# A minibinder against a Portibacter DUF4367 domain-containing protein

The target, possibly one domain of the full protein: MKKVWILLILAIIVSCAPESKYDDYDLLKHGLSLKIKAPADPEVSVTDLGIAKDVTVKKGDHYNIQIISSTATTYNIADIIAEKKQEVEGGTYFSQIIQEDENGFIFEKKIDENNINYDFRAVKIVGDVEYDFQTGLMGKFTKEDVLEMYEAVK

The starting binder: DQEDIEIIVEVRLKEKNGETIAEVIVYVAGYKFKFEAPVKNNEDANKLIVKIKEVIREELSGEINDSVLVRVLKKVINKLGDFFLAHQ

Predicted starting complex, target first:
């Protein structure tokens, strides 16, 4: 009996770790020192606000990620996330947190029983720059849409 | 007087792909912020202006510096998100 077959099966399973279904998109050409997973040929909007930069990456009705870059004032990710969560939980239509990780969370907004939207918050710090991630201002997103976008910025 | 900080909001309406878009420029504390948002009519545009001014005044207190203004910007964006959910 050859034990080699068992090792091959285990190697295949490990190599299939959960990932976004999209490919790397390098944001360096837009002035951001990071990559996210994005659909092919996304629409990118760049707004320089002086004290911050707004880069929005959109494709169709299911992918719209807004990225705010600014000078980091702390390197404590837990403190940044705690502040974002407190702000989100105080929002007019806040319903519940549906997933929470060290670097971000996904939440539900409920205007009424027929108007439910999903959004997320995530944070990365690269060098002295804080990158804040969320859904773009426009559109409604399902839980599945937001889960894909949330995985895309990890 | 922090309650009397001048906030100037300029709005220009334009049509884009069959939608009326409000191009909004906010001037506060020597900084300029620019937004685009869909609106149905002039009444919606006026409500948007009032909301932006309210959020900025609520957040501007004490010392005004770059980090405070970045925090205000992020809060305006978040409050506008809720405004648009109600108007979609």
């Amino acid at each position: 009996m050859k034990k080699v077959w068992i090792l091959l099966i285990l190697a295949i399973i490990v190599s299939c770790a959960p990932e976004s279904k999209y490919d790397d998109y390098d944001l360096l050409k837009h002035g951001l020192s990071l990559k996210i997973k994005a659909p092919a040929d996304p629409e990118v909007s760049v707004t320089d606000l002086g004290i911050a930069k707004d880069v929005t990456v959109k494709k169709g009705d299911h992918y719209n990620i807004q990225i705010i870059s600014s000078t980091a004032t702390t390197y404590n990710i837990a403190d940044i996330i705690a502040e974002k969560k407190q702000e989100v939980e105080g929002g007019t239509y806040f319903s519940q947190i549906i997933q929470e990780d060290e670097n971000g969370f996904i939440f539900e907004k409920k205007i009424d029983e027929n108007n439910i939207n999903y959004d997320f918050r995530a944070v990365k710090i690269v060098g002295d720059v804080e990158y804040d991630f969320q859904t773009g201002l426009m559109g409604k997103f399902t839980k599945e849409d937001v889960l894909e976008m949330y995985e895309a910025v990890k | 007087d922090q309650e009397d900080i001048e906030i100037i909001v300029e709005v220009r309406l334009k049509e884009k792909n069959g939608e009326t878009i409000a191009e909004v420029i906010v001037y506060v504390a020597g900084y300029k912020f620019k937004f685009e948002a869909p609106v149905k009519n002039n009444e919606d545009a006026n409500k948007l202006i009032v909301k932006i001014k309210e959020v900025i005044r609520e957040e501007l207190s004490g010392e005004i510096n770059d980090s405070v203004l970045v925090r205000v910007l992020k809060k305006v964006i978040n409050k506008l998100g809720d405004f648009f959910l109600a108007h979609q």

All structures and effects on binding described here are computational predictions, not laboratory measurements.

## The binder's second helix

From what the model says, Leu73Trp/Gln88Glu likely leaves binding unchanged, and the starting binder remains the current lead. In the second helix, Trp73 keeps leucine's contact with target Leu49 and adds a hydrogen bond to target Asp54. At the binder's tail, Glu88 largely loses contact with target Lys140.

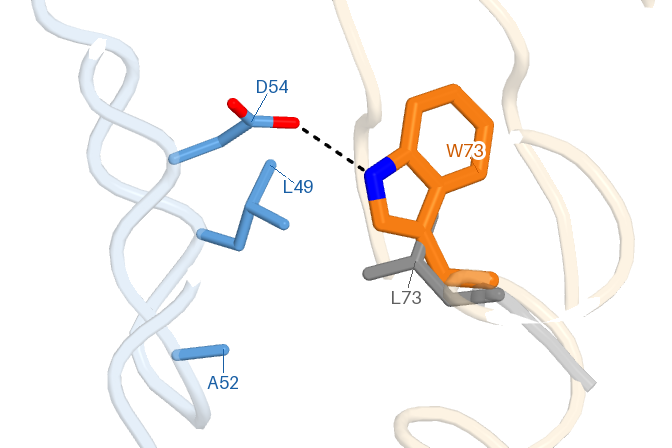
Leu73Trp near target Leu49 and Asp54, with the old side chain gray, the new one orange and target residues blue. Here and below, any dashes link polar atoms that lie close in one sampled model; the text goes by what most predictions agree on, which may be fewer bonds.

With Gly81Gln in place, the binder is predicted to bind better, and this variant becomes the current lead. Glycine only grazes target Leu137. Glutamine rests against it and hydrogen-bonds to target Asp119 and the backbone of Thr135 and Gly136. The gain may reflect these contacts, a steadier helix without glycine, or both.

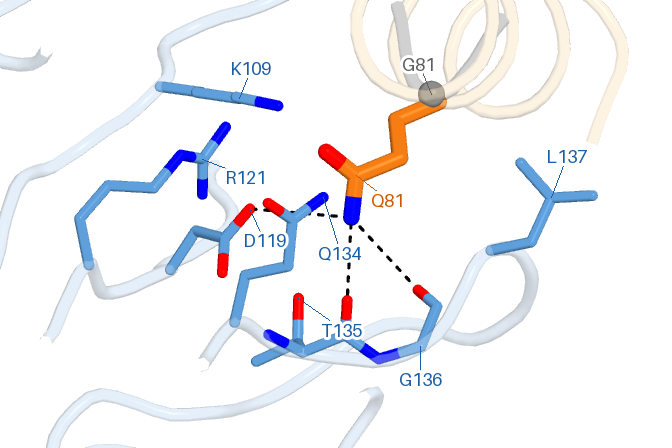
Gly81Gln beside target Asp119, Thr135, Gly136 and Leu137.

On the matter of Ala37Tyr/Leu73Glu, predicted binding improves, and both mutations are kept. The substituted residues offer little explanation: Tyr37, in the third strand, makes no lasting target contact, and Glu73 still meets target Leu49 but brings a like charge near Asp54. Elsewhere, binder Lys53 gains contacts with target Leu49 and Ile51.

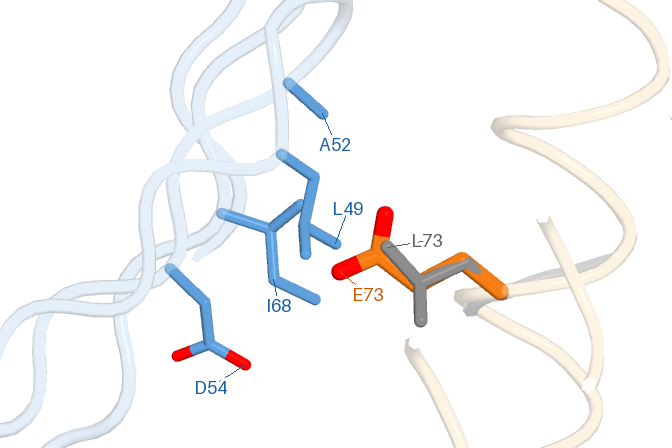
Leu73Glu near target Leu49 and Asp54.

For the Gln81Lys variant, computed binding persists essentially unchanged, so Gln81 stays. Lysine still reaches target Thr135 and Leu137 and turns the hydrogen bond with Asp119 into a salt bridge. Its charge also lies near target Arg121, which may cancel the benefit.

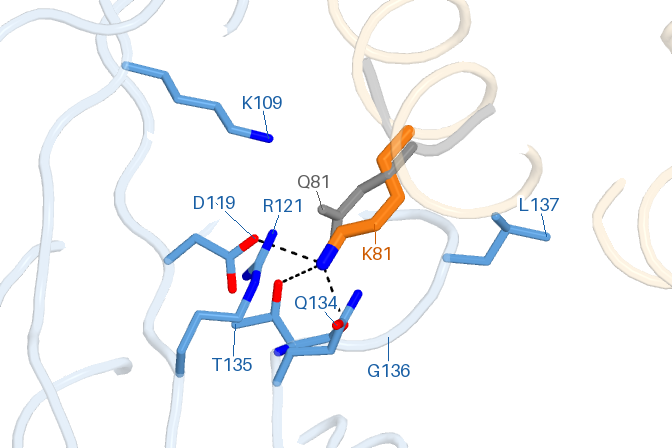
Gln81Lys among target Asp119, Arg121, Thr135 and Leu137.

The model suggests that Leu85Pro greatly diminishes binding, and it is dropped. Leucine, late in the second helix, lies against target Lys109, Ile111, Asn117 and Lys140; proline retains only Ile111. Besides covering less surface, proline lacks a backbone amide hydrogen and may distort the helix.

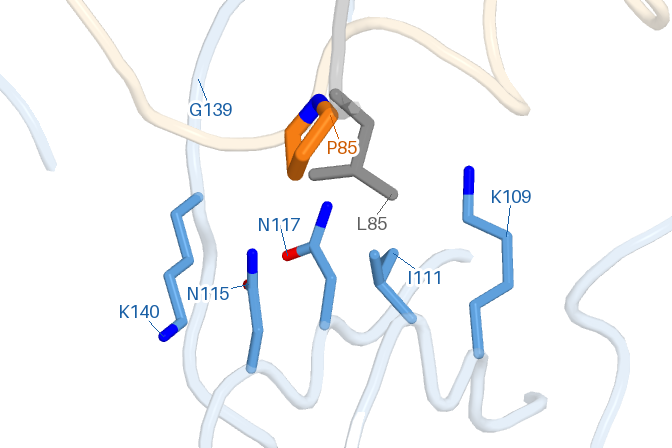
Leu85Pro facing target Lys109, Ile111, Asn117 and Lys140.

## From target Asp54 and Gln66 to Ile111

With Ile77Arg, the binder is expected to bind the target better, giving a new current lead. Isoleucine, midway along the second helix, touches target Ile68. Arginine instead forms a salt bridge with target Asp54, hydrogen-bonds to Gln66 and lies against Leu137. A long chain with a charged tip seems to suit this mixed polar and nonpolar surface.

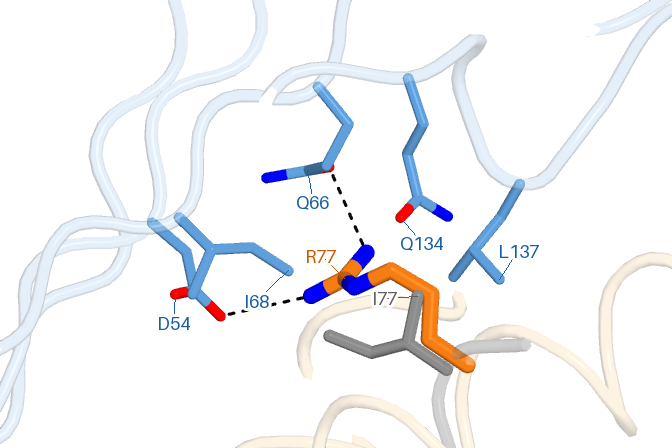
Ile77Arg near target Asp54, Gln66, Ile68 and Leu137.

With Ile49Gln/Arg77Leu, predicted binding suffers, and neither mutation is kept. Leu77 contacts target Gln66, Gln134 and Leu137 but cannot supply arginine's salt bridge or hydrogen bond. That loss is a likely cause, although Gln49, which only skims the target from the first helix, may contribute.

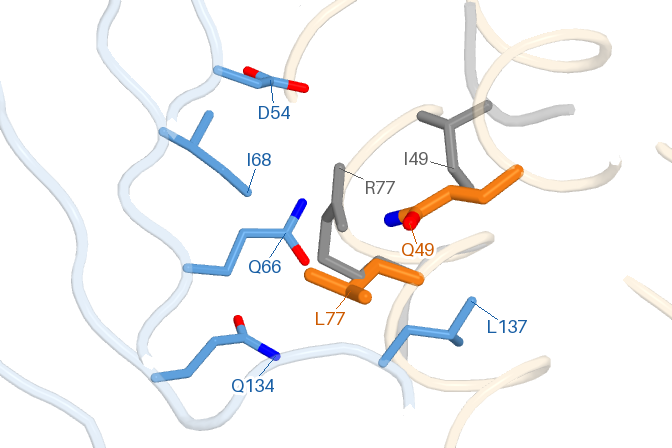
Arg77Leu and Ile49Gln near target Asp54, Gln66 and Leu137.

For the Ala45Arg/Arg77Glu variant, modelled binding deteriorates sharply, and the current lead stands. The model finds no reliable placement, so the new contacts are unknown. Glu77 could repel target Asp54, and a bulky Arg45 might crowd the spot where this first-helix alanine brushes target Leu137.

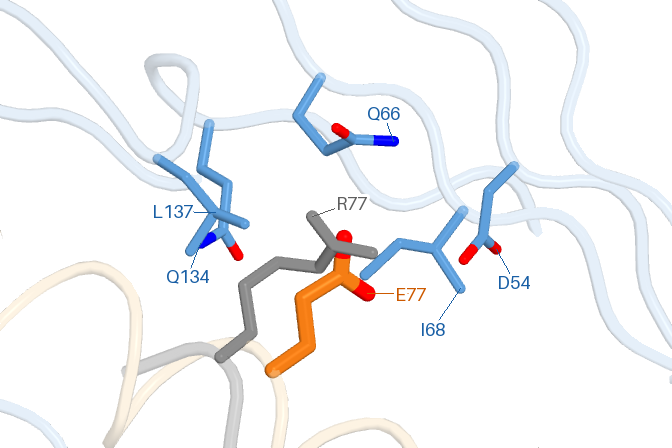
Arg77Glu laid onto the earlier design's pose, near target Asp54 and Gln66.

According to the model, Leu69Val/Leu85Thr likely weakens binding severely, and the pair is discarded. In the second helix, Val69 still touches target Ile51, while Thr85 keeps Ile111 and Asn117 and adds a hydrogen bond to target Lys109. These contacts do not explain the drop. Both replacements are smaller and beta-branched, so they may bury less surface and support the helix less well.

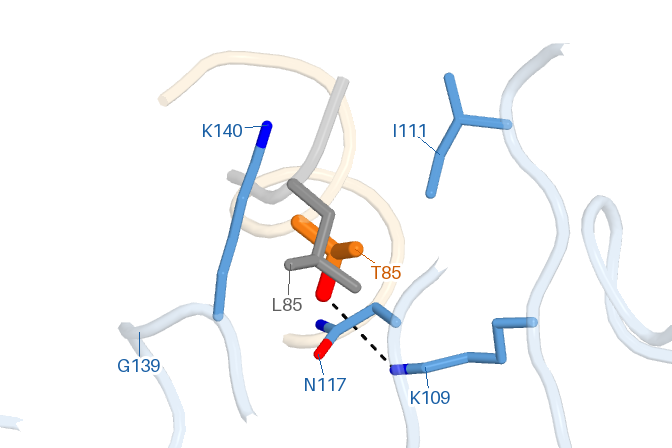
Leu85Thr beside target Lys109, Ile111 and Asn117.

## The target's Ile51 loop and the central sheet

With Ser67Ala/Glu73Ile in place, the binder is predicted to bind more tightly, and the variant takes over as the current lead. Ile73 removes the negative charge near target Asp54 and settles against Leu49 and Ile51, a sensible match for this nonpolar loop. Ala67, like serine, scarcely reaches target Thr73 but may favor the helix. Their contributions cannot be separated.

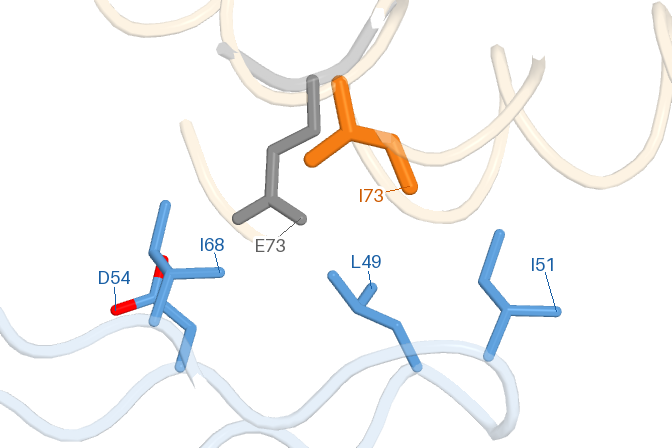
Glu73Ile near target Leu49, Ile51 and Asp54.

As for Ala67Ser/Gln81Gly, predicted binding suffers badly, and these reversions are set aside. Glycine gives up the hydrogen bonds to target Lys109, Thr135 and Gly136. The binder shifts, and its Lys53 leaves target Leu49 and Ile51. The result agrees with the earlier gain from replacing Gly81, though Ser67 may share the cost.

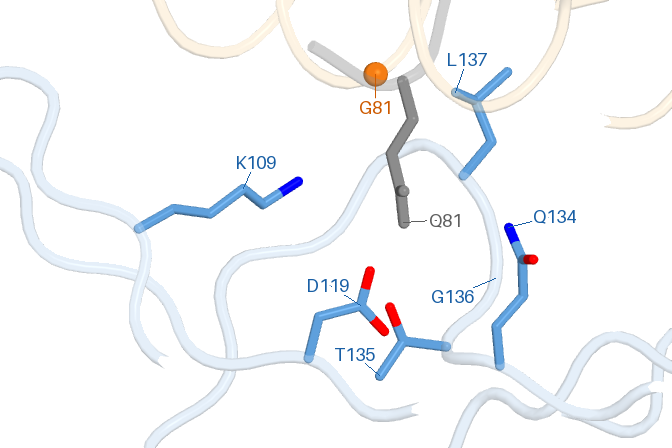
Gln81Gly near target Lys109, Thr135, Gly136 and Leu137.

For the Val70Ala/Lys74Arg variant, computed binding falls steeply, so both second-helix residues stay as they were. Alanine loses most of valine's contact with target Ile51 and Ser70. Arginine pairs with target Glu87, abandoning lysine's salt bridges to Glu130 and Asp132. Conserving a charge evidently need not conserve its partners, though either mutation could drive the decline.

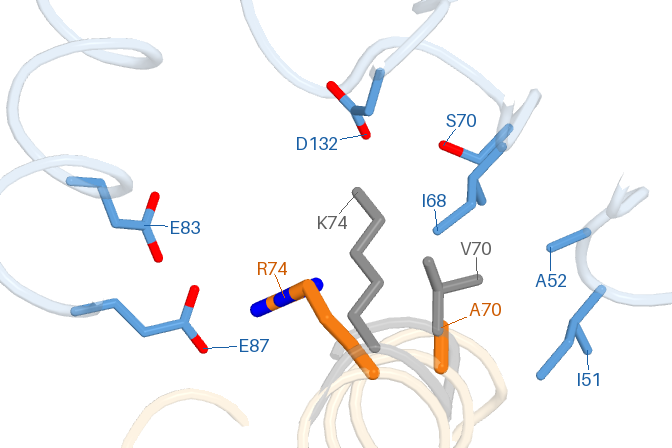
Lys74Arg and Val70Ala near target Ile51, Ser70, Glu87 and Asp132.

From what the model says, Arg77Ile/Gln81Ala likely diminishes binding, and the current lead is retained. Both new side chains touch target Leu137, but the salt bridge from position 77 to target Asp54 and the hydrogen bonds from position 81 disappear. Nonpolar contact apparently cannot compensate when both polar residues go together.

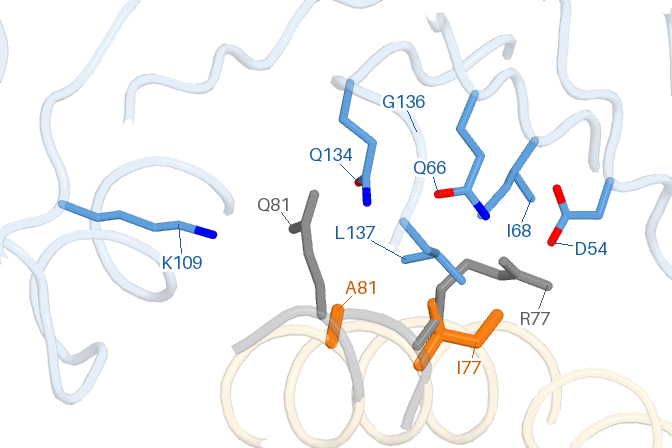
Arg77Ile and Gln81Ala near target Asp54, Gln66, Lys109 and Leu137.

## The target's Met138 loop and the flanks

With Asn42Val/Phe84Leu, the binder is expected to bind better, and both mutations enter the current lead. In the first helix, Asn42 only grazes target Leu137 and Met138, whereas valine sits against both. Leu84 retains phenylalanine's contacts with the same pair from the second helix. Fuller nonpolar coverage of this loop may explain the gain, but neither mutation is tested alone.

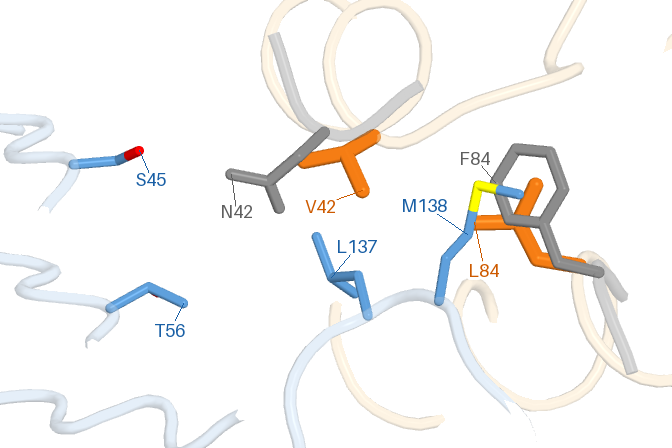
Asn42Val and Phe84Leu around target Leu137 and Met138.

On the matter of Glu3Lys/Asn41Lys, predicted binding is essentially unaffected, and the pair is not adopted. Both positions lie in binder loops. Residue 3 makes no stable target contact and residue 41 only brushes target Met138, before and after, so the new charges have little to engage.

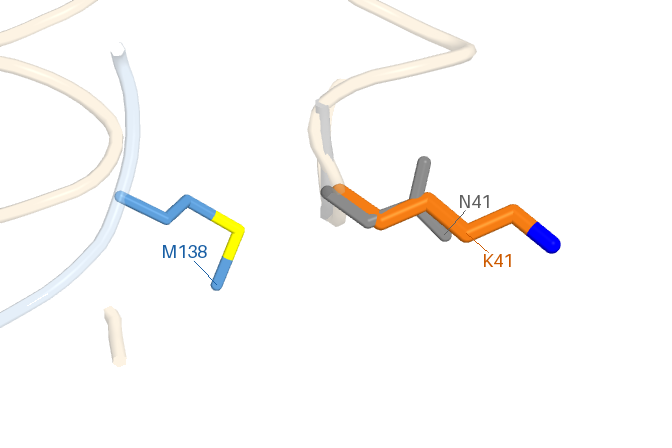
Asn41Lys near target Met138.

For the Leu69Trp/Leu85Ser variant, modelled binding deteriorates greatly, and both leucines stay. Trp69 maintains contact with target Ile51, but the small, polar Ser85 leaves target Lys109 and hardly reaches Ile111 or Asn117. Tryptophan's bulk may matter, yet every tested replacement of Leu85 accompanies a large predicted loss.

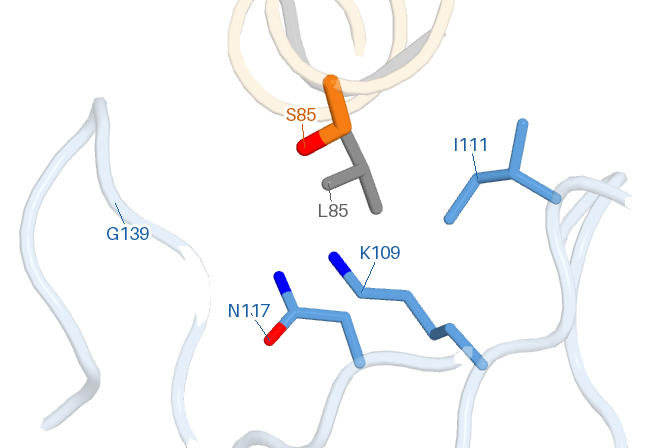
Leu85Ser facing target Lys109, Ile111 and Asn117.

The model indicates that Arg57Lys/Gln81Ala likely has little effect on binding, so the current lead is unchanged. Neither residue at 57, in the first helix, holds a steady target contact. Ala81 loses all of glutamine's hydrogen bonds, while binder Ile49 and Lys53 gain contact with target Leu49. Those bonds therefore seem dispensable here, and the earlier loss with Arg77Ile/Gln81Ala may owe more to position 77.

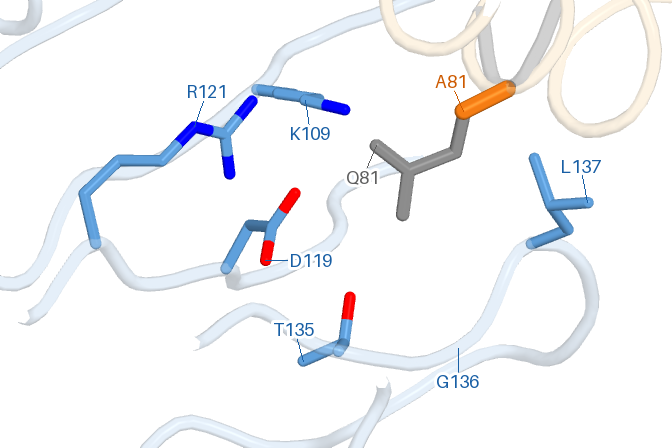
Gln81Ala near target Lys109, Asp119, Thr135 and Leu137.

## The interface as a whole

The best design is the lead established by Asn42Val/Phe84Leu. Relative to the start it carries Ala37Tyr, Asn42Val, Ser67Ala, Leu73Ile, Ile77Arg, Gly81Gln and Phe84Leu, and it is predicted to bind far better, with a confidently modelled interface.

Its sequence: DQEDIEIIVEVRLKEKNGETIAEVIVYVAGYKFKFEYPVKNVEDANKLIVKIKEVIREELSGEINDAVLVRVIKKVRNKLQDFLLAHQ

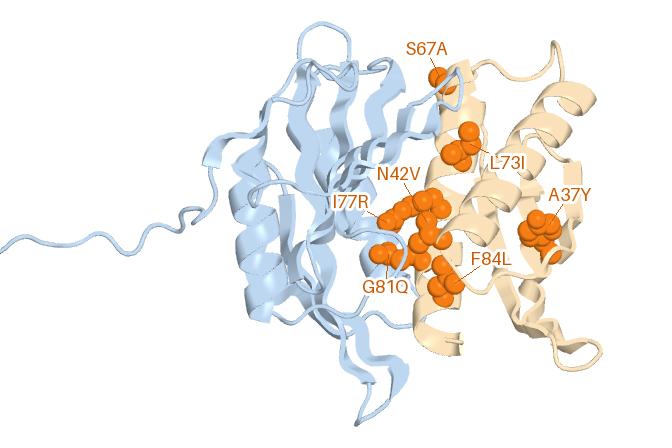
The final complex, with the target pale blue, the binder pale orange and side chains that differ from the start as orange spheres.

The predictions favor a helix laid along the target's sheet, with nonpolar contacts flanking a polar center. Binder Leu69, Val70 and Ile73 cover target Ile51, although position 73 accepts varied chemistry. Val42 and Leu84 cover target Leu137 and Met138, and position 85 appears to need leucine's nonpolar bulk against target Ile111.

In the center, the model favors Lys74 paired with target Glu130 and Asp132, and arginine at 77. That arginine hydrogen-bonds to target Gln66 and the Thr135 backbone in the final complex, where its earlier salt bridge to Asp54 is not evident. Position 81 suits glutamine, but the tolerance of lysine and alanine suggests that supporting the helix matters more than any particular hydrogen bond.

The predictions argue against glycine at 81, proline or small polar residues at 85, nonpolar or acidic replacements of Arg77, and exchanging Val70 and Lys74 together for alanine and arginine. Several of these cautions rest on paired mutations, so they are firmest for Gly81 and Pro85, whose effects are seen in isolation.